# Editing a nanobody against an Actinocatenispora cupin

Target, a cupin from Actinocatenispora: MPALSYADAPTVEAHGISARPMAVPSRGSTELAIWYLTVPPHSDPQQHSVDREEVFVVRSGVLSGHIDGAAVAAGPGDALLVPPGVEFAVGNSGDEPAVALVCTSAGVTATVQGAPVTPPWSR

Starting nanobody, numbered sequentially along the chain: QVQLVESGGGLVQAGGSLRLSCTASGYDGSFDGMAWYRQAPGKERELVAAISYGGITNYADSVKGRFTISRDNTKNTVSLQMDSLKPEDTAVYYCNAIRLAGHYSFAEHFWGQGTQVTVSS

Predicted starting complex, target first:
């Protein structure tokens, strides 16, 4: 099994929000898509759903939002679990950056207000 | 800067067909999703059809079986074939492209200026 370097990982970044893929198909994974997510303070997330289970494991800061209509928040060491097919919006309403490890299945497709999208960091 | 340019709109009789096209410029990558929206006078903008980079589609119920969305990822184009048009399809149609910013929760949307489609009774 290859060691996958953080330093060599390509980063997808815009407006202070970044994904840093660690274990994704383009880097040799077959079943999982795993990346670091950095969310700047005061970020307003869009509601969407995913067709595979998605987990946020928080490393620093706080992620907050709604999953299937229920308010949620997770701080360092906590996880948010999003089942496939439910609407959710997870962002950062706090004053400090939030960093999480995001884990889902390879081949995940998100739906944003009815529009399917393919995430570049999971390919 | 990203620019989306629609073409193919116009006036058509009920039962007729039109093909809308949209080409993106000012971006060297491929968009993560592309879509057509429409807005009729006095109504909110609504999704008509969408297609992901990977080819997964979704259609509004009112257009299923009549409209077909397709895209060319290498040319950054999206098209909408509209068959069996009805007066209710009269609207301004907008091209939309989606670029994700690190997570699905943070999508950037780019919009064209819109093209008028008018379907006469």
């Amino acid at each position: 099994m290859p060691a996958l370097s953080y330093a060599d990982a390509p980063t997808v970044e815009a407006h202070g929000i970044s994904a840093r893929p660690m274990a994704v198909p383009s880097r040799g994974s077959t079943e999982l898509a795993i990346w670091y997510l950095t969310v700047p303070p005061h970020s307003d997330p869009q509601q969407h759903s995913v067709d595979r289970e998605e987990v946020f494991v928080v490393r620093s800061g706080v992620l907050s939002g709604h999953i299937d209509g229920a308010a949620v928040a997770a701080g360092p060491g906590d996880a948010l679990l999003v089942p496939p097919g439910v609407e959710f919006a997870v962002g950062n309403s706090g004053d400090e950056p939030a960093v999480a490890l995001v884990c889902t299945s390879a081949g995940v497709t998100a739906t944003v207000q009815g529009a399917p999208v393919t995430p570049p960091w999971s390919r | 800067q990203v620019q989306l340019v629609e073409s193919g709109g116009g006036l058509v009789q009920a039962g007729g067909s039109l093909r809308l096209s949209c080409t993106a410029s000012g971006y060297d990558g491929s968009f993560d999703g592309m879509a057509w929206y429409r807005q009729a006078p006095g109504k909110e903008r609504e999704l008509v059809a969408a297609i992901s980079y990977g080819g997964i589609t979704n259609y509004a119920d009112s257009v299923k079986g009549r409209f077909t969305i397709s895209r060319d990822n290498t040319k950054n184009t999206v098209s909408l074939q509209m068959d069996s048009l009805k007066p209710e399809d009269t609207a301004v149609y907008y091209c939309n492209a989606i670029r994700l910013a690190g997570h699905y929760s943070f999508a950037e949307h780019f919009w064209g200026q819109g093209t008028q489609v008018t379907v006469s009774s």

All structures here were predicted, and the binding outcomes were computed from them rather than measured.

## Round 1: Y53P and G102A

Binder Y53, in CDR2, lay against target T118 and R123, while G102, in CDR3, only grazed the target around V12 and I17. Together, Y53P and G102A produced much tighter predicted binding, and this design became the current lead.

P53 kept the T118 contact, A102 settled against target V12, E13, A14 and I17, and binder D32 gained a salt bridge to target R123. The alanine methyl probably filled space that glycine had left empty, though neither edit was tested alone.

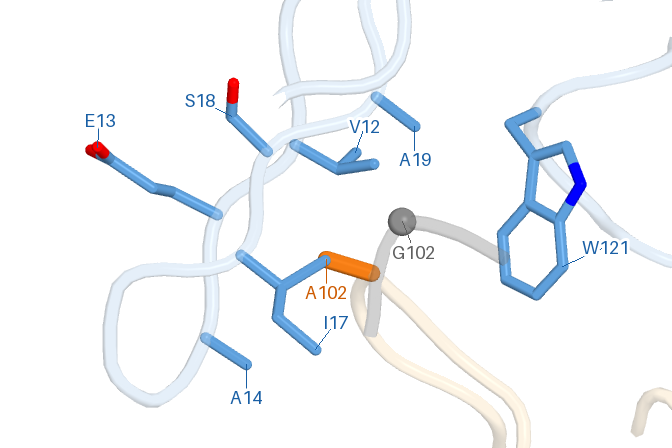
G102A near target V12, E13, A14 and I17, with the old side chain gray, the new one orange and target residues blue. Each close-up shows one of several predicted models, with close polar atoms joined by dashes; the discussion ignores those that don't recur across predictions.

## Round 2: A50I and T57W

In CDR2, A50 rested on target A115 and P116, and T57 just brushed P116. For A50I with T57W, the predicted binding verdict was strongly unfavorable, and both edits were dropped.

The variant could not be placed reliably on the target. Two larger side chains may have crowded the close approach of CDR2 to this strand.

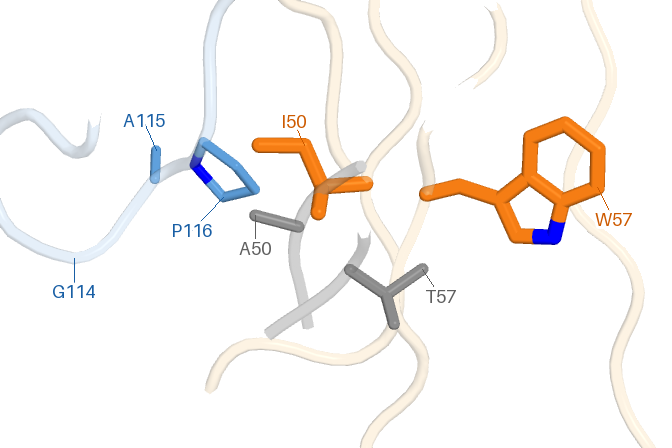
A50I and T57W beside target G114, A115 and P116.

## Round 3: P53F, G54D, F106Y and E108H

In CDR2, P53 touched target T118 and G54 skimmed it. In CDR3, F106 lay on target A14, H15 and I17, while E108 had no steady partner. The four edits were expected to raise affinity and were carried into the current lead.

F53 and D54 each contacted T118 and hydrogen-bonded to it through the backbone, and F53 also reached target R123. Y106 kept H15 and I17, and H108 stayed unengaged. A firmer hold on T118 was a plausible reason, but no single edit could be credited.

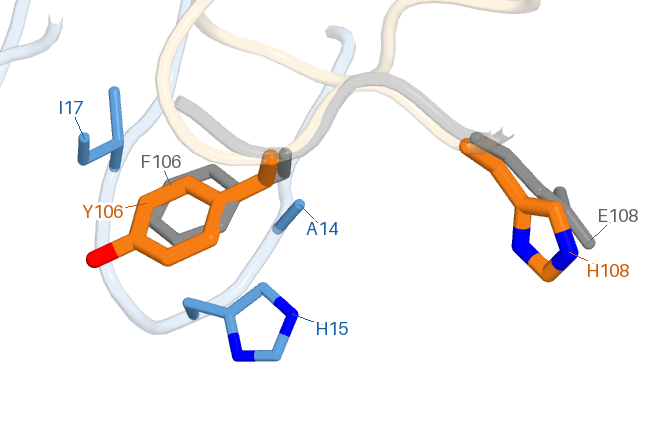
F106Y and E108H, shown with target A14, H15 and I17.

## Round 4: T57I and A102Y

T57 in CDR2 grazed target P116, and A102 in CDR3 nestled among target V12, E13, I17 and S18. What T57I and A102Y produced was weaker predicted binding, so the current lead stood.

I57 remained peripheral, Y102 contacted target V12, E13, A14 and I17, and binder Y104 lost target V117. A ring at 102 may have nudged the neighboring loop residues out of place.

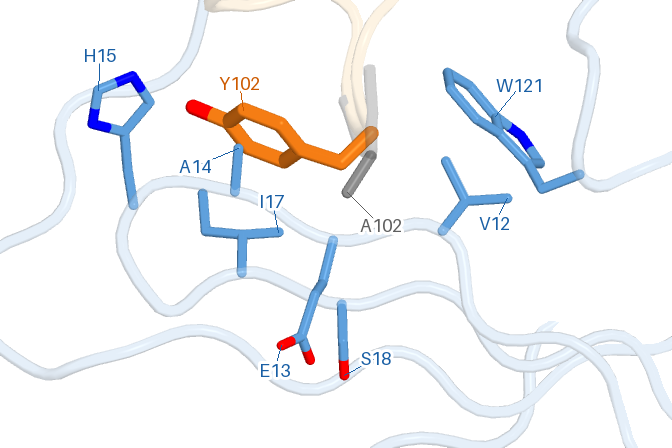
A102Y among target V12 to H15, I17, S18 and W121.

## Round 5: G33Y and Y106L

G33 in CDR1 lay just within reach of target P116 and V117, and Y106 in CDR3 leaned on target H15 and I17. The computed verdict on G33Y with Y106L was strongly unfavorable, and neither was kept.

No dependable pose emerged. Tyrosine may not have fitted where glycine approached the target strand, although losing the ring at 106 could also have mattered.

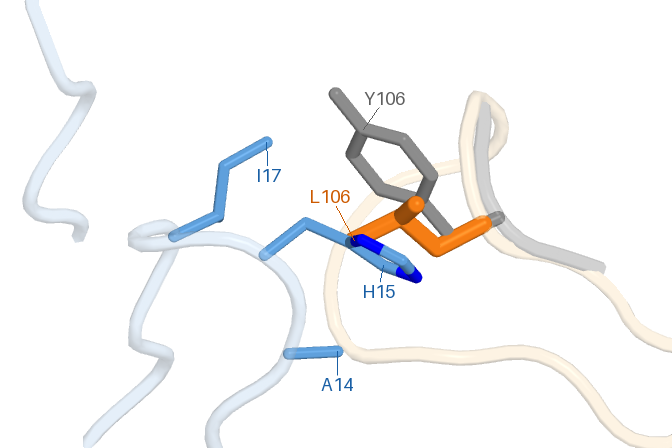
Y106L laid onto the earlier design's pose, with target A14, H15 and I17.

## Round 6: D32S and H109L

D32 in CDR1 shared a backbone hydrogen bond with target T118, touched P120 and formed a salt bridge with R123. H109 in CDR3 had no stable target contact. D32S and H109L were expected to raise affinity, and both joined the current lead.

S32 kept the backbone bond and added a hydrogen bond to the T118 backbone, while L109 stayed off the interface. Binder D54 took over the R123 salt bridge but packed less on T118, and binder F53 left R123. Serine probably helped secure the strand while D54 supplied the charge, though an indirect effect of L109 remained possible.

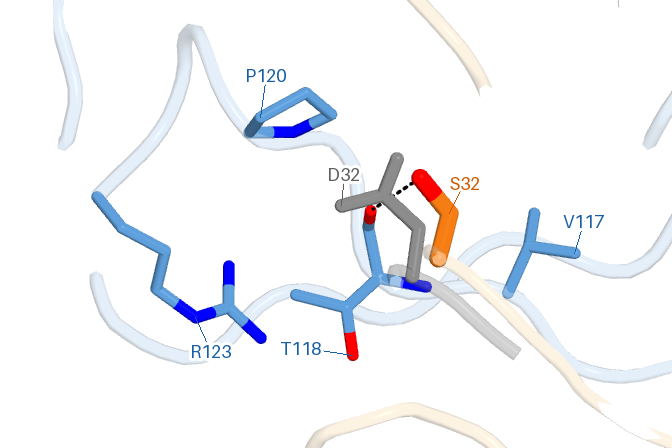
D32S with target V117, T118, P120 and R123.

## Round 7: I98W and Y104R

In CDR3, I98 touched target V117, and Y104 sat in a pocket formed by target Q46, H48, A110, V117, P119 and W121. I98W and Y104R produced much weaker predicted binding and were discarded.

The binder's placement became uncertain. Arginine likely suited the partly nonpolar pocket poorly, and tryptophan may have been too bulky beside V117.

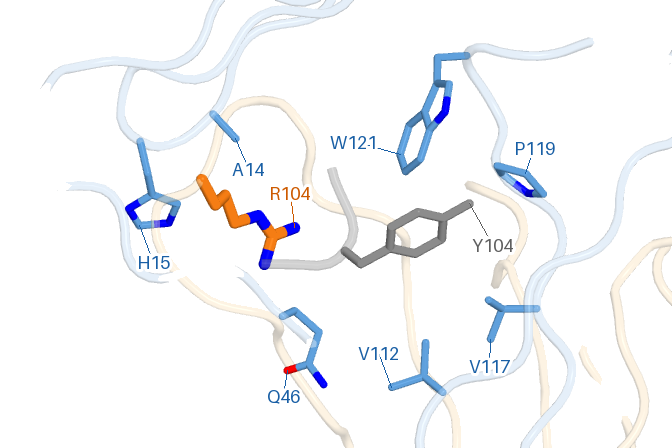
Y104R laid onto the earlier design's pose, near target Q46, V117, P119 and W121.

## Round 8: F53Y and D54G

Both CDR2 residues made backbone hydrogen bonds to target T118, with F53 also resting on it and D54 pairing with target R123. For F53Y and D54G, which restored the starting residues, the predicted verdict was strongly unfavorable. The current lead was retained.

Both backbone bonds survived and Y53 touched R123, but the salt bridge was gone. With serine now at 32, leaving R123 without an acidic partner was the likeliest cost.

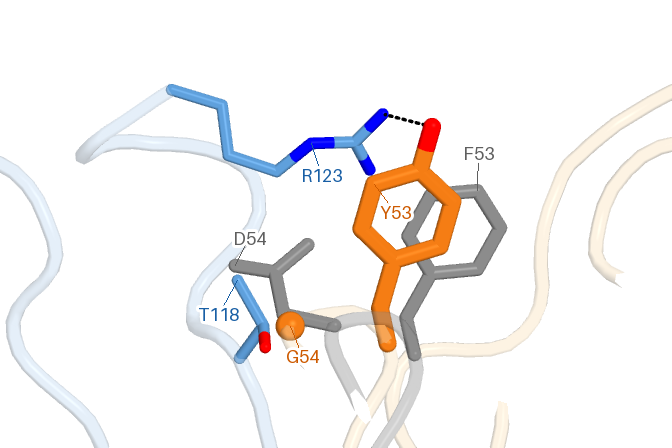
F53Y and D54G beside target T118 and R123.

## Round 9: L100F and S105G

In CDR3, L100 lay against target V117, P120 and W121, and S105 hydrogen-bonded to the backbone of target Q46. L100F with S105G was expected to lower affinity sharply and was not adopted.

F100 additionally reached target V112 and P119, but G105 lost the hydrogen bond, and binder Y104 traded target Q46 and V117 for V50. The extra nonpolar contact apparently could not offset a loosened or shifted loop.

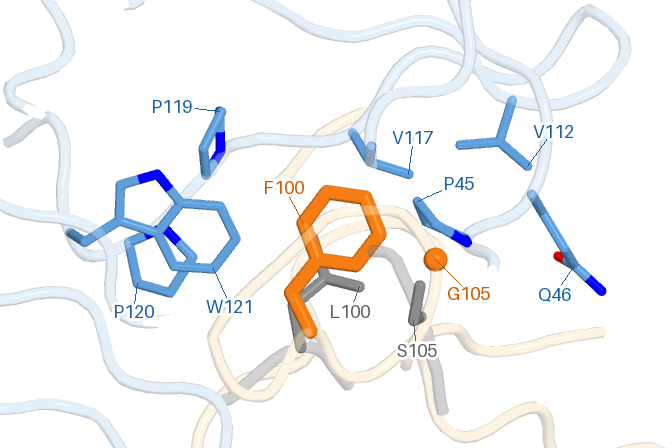
L100F and S105G with target P45, Q46, V112, V117 and P119 to W121.

## Round 10: S32D and Y104D

S32 in CDR1 held the backbone of target T118, and Y104 in CDR3 filled the pocket between target H48 and W121. S32D and Y104D produced weaker modelled binding, leaving the current lead unchanged.

D32 kept the backbone-to-backbone bond and touched target P120, but lacked serine's extra bond. D104 hydrogen-bonded to H48, gave up the rest of the pocket and lay near target E54. Lost packing and repulsion between the acids probably outweighed the new bonds.

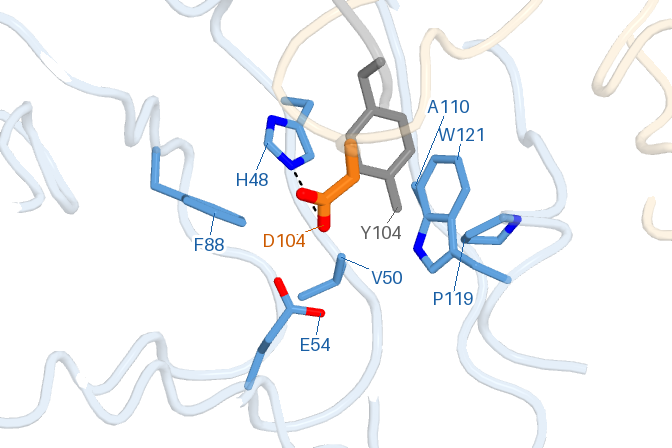
Y104D among target H48, V50, E54, A110, P119 and W121.

## Round 11: S32F and Y106M

Binder S32 was hydrogen-bonded to target T118, and binder Y106 covered target H15 and I17. Looking at S32F with Y106M, the computed binding verdict was strongly unfavorable, and the pair was set aside.

F32 lay on target T118 and P120 without serine's extra bond, and M106 held only I17. New hydrogen bonds appeared elsewhere, but binder L100, A102 and Y104 all lost contacts, suggesting that CDR3 was less well seated.

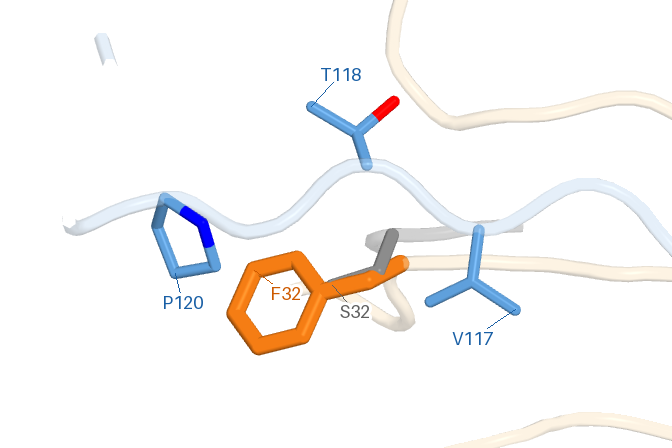
S32F beside target V117, T118 and P120.

## Round 12: S32D, H103F, Y104T and Y106F

S32 in CDR1 bonded to target T118. In CDR3, H103 touched target I17 and L37, Y104 occupied its pocket, and Y106 met target H15 and I17. These four edits were expected to lower affinity greatly, and none was kept.

D32 retained only the backbone bond, F103 contacted target L37 and F56, and F106 moved from H15 toward target S43 to P45. T104 hydrogen-bonded to target H48 but missed Q46 and V117, and binder S105 lost its bond to Q46. An underfilled pocket and lost hydrogen bonds plausibly shared the blame.

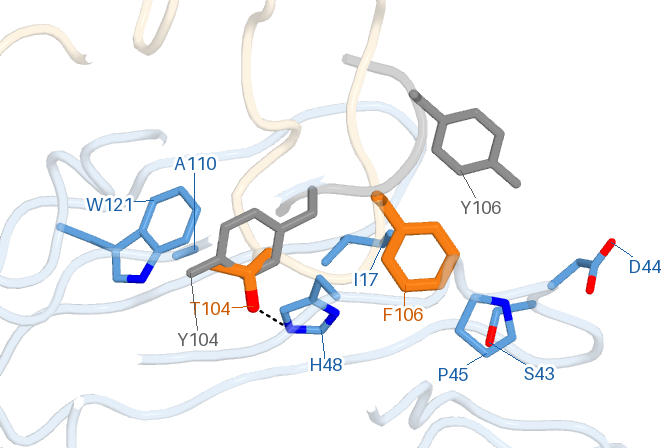
Y104T and Y106F with target I17, S43 to P45, H48, A110 and W121.

## Round 13: A101E and S105H

In CDR3, A101 only skimmed target V12, A14, P120 and W121, while S105 bonded to the backbone of target Q46. What A101E and S105H produced was weaker predicted binding, and the current lead stayed.

E101 hardly engaged the target, and H105 exchanged the Q46 bond for contact with target I17 and S43 to P45. Binder H103 gained a hydrogen bond to target W35, but binder A102 lost target V12, E13 and S18 while picking up A14. The loop seemed to have shifted into a poorer fit.

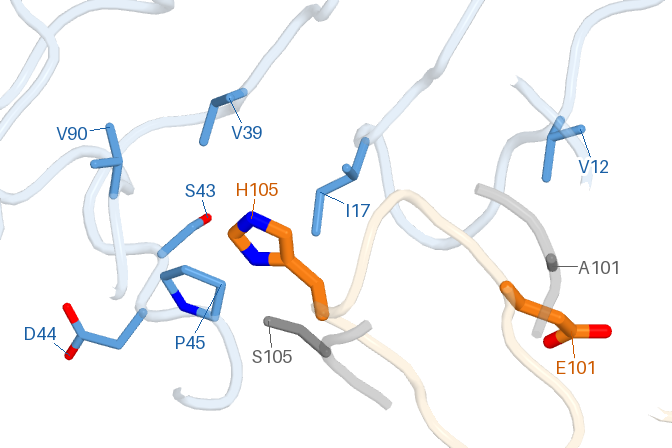
S105H and A101E with target V12, I17, V39 and S43 to P45.

## Round 14: A102G and Y106F

In CDR3, A102 fitted against target V12, E13, I17 and S18, and Y106 against target H15 and I17. The predicted verdict on A102G with Y106F, both returns to starting residues, was strongly unfavorable. Neither was carried forward.

G102 made only glancing contacts, F106 left H15 for target V39 and S43 to P45 while keeping I17, and binder H103 lost I17. This supported a role for the alanine methyl, though the missing tyrosine hydroxyl may also have contributed.

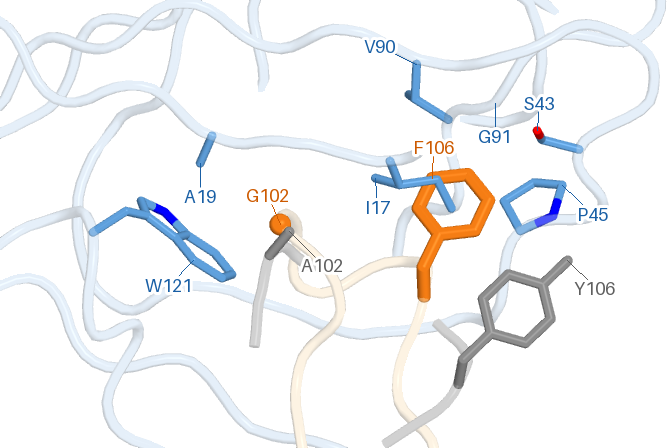
A102G and Y106F with target I17, A19, S43, P45 and W121.

## Round 15: F53L and I98Y

F53 in CDR2 rested on target T118 and bonded to it through the backbone, and I98 in CDR3 touched target V117. F53L and I98Y were expected to lower affinity, so both were dropped.

Both new residues kept the same partners. Binder D54 gained a hydrogen bond to T118, and binder A102 lost target S18. These small changes did not clearly explain the result.

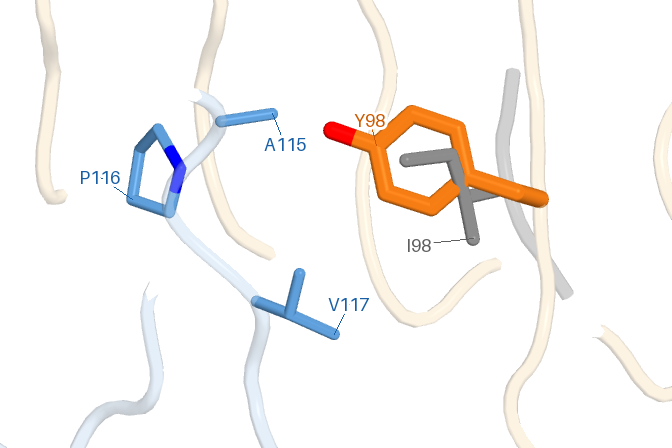
I98Y beside target A115, P116 and V117.

## Round 16: S52I, F53Y, Y104L and Y106M

In CDR2, S52 lay on target P116 and V117, and F53 on target T118. In CDR3, Y104 filled its pocket and Y106 touched target H15 and I17. The combined edits produced much weaker predicted binding and were rejected.

No trustworthy pose was available to inspect. Crowding at 52 and the removal of two CDR3 rings were both possible causes.

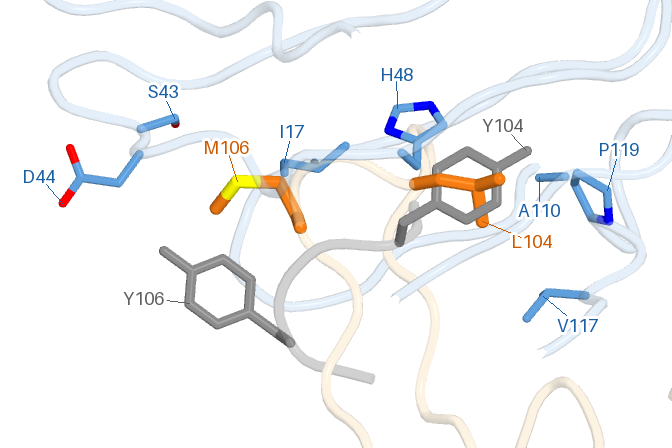
Y104L and Y106M with target I17, S43, H48, A110, V117 and P119.

## Round 17: G33D and A102D

G33 in CDR1 brushed target P116 and V117, and A102 in CDR3 sat against target V12, E13, I17 and S18. For G33D with A102D, the computed verdict was strongly unfavorable, and the current lead held.

The complex could not be modelled with confidence. Both edits would have put a carboxylate against largely nonpolar surface, where shedding water is costly, and D102 may also have been repelled by E13.

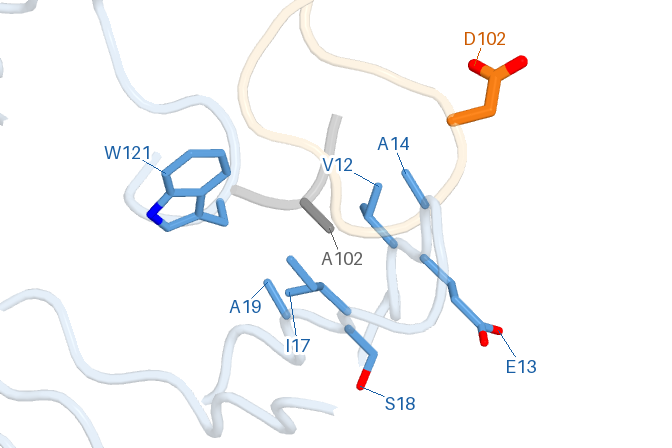
A102D laid onto the earlier design's pose, near target V12, E13, A14, I17 and S18.

## The final design and what the target favored

The best design came from round 6 and was predicted to bind far better than the starting nanobody, with a confidently modelled interface. Relative to the start, it carried D32S, Y53F, G54D, G102A, F106Y, E108H and H109L.

Final sequence: QVQLVESGGGLVQAGGSLRLSCTASGYDGSFSGMAWYRQAPGKERELVAAISFDGITNYADSVKGRFTISRDNTKNTVSLQMDSLKPEDTAVYYCNAIRLAAHYSYAHLFWGQGTQVTVSS

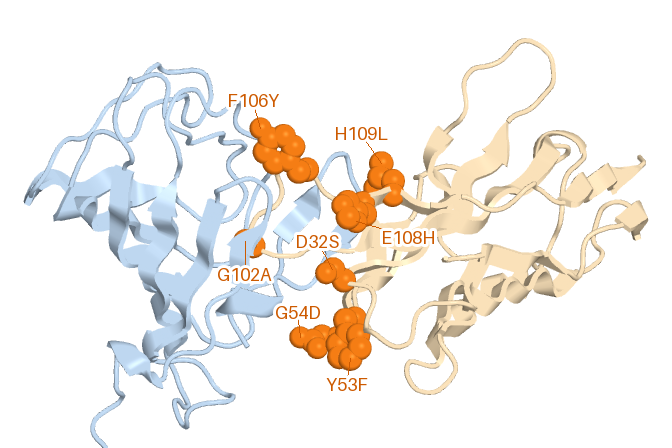
The whole final complex, with the target pale blue, the binder pale orange and side chains that differ from the start as orange spheres.

Because edits always came in groups, preferences at single positions remained inferences. Along target G114 to R123, the predictions favored hydrogen bonds to T118 from binder S32, F53 and D54, and an acid at 54 to pair with R123. Small binder residues G33, A50 and S52 lay close to this stretch, supported by the unedited L47, I56 and N58.

In CDR3, the predictions favored aliphatic I98 and L100 against target V117, alanine at 102 against target V12 and I17, and H103 beside target L37. They also favored tyrosine at 104 between target H48 and W121, serine at 105 to bond with target Q46, and tyrosine at 106 over target H15 and I17. Binder positions 108 and 109 made no steady contact in the final design.

The predictions argued against added bulk at binder positions 33, 50, 52, 98 and 102, charge at 33, 102 or 104, and a bare glycine at 54, 102 or 105.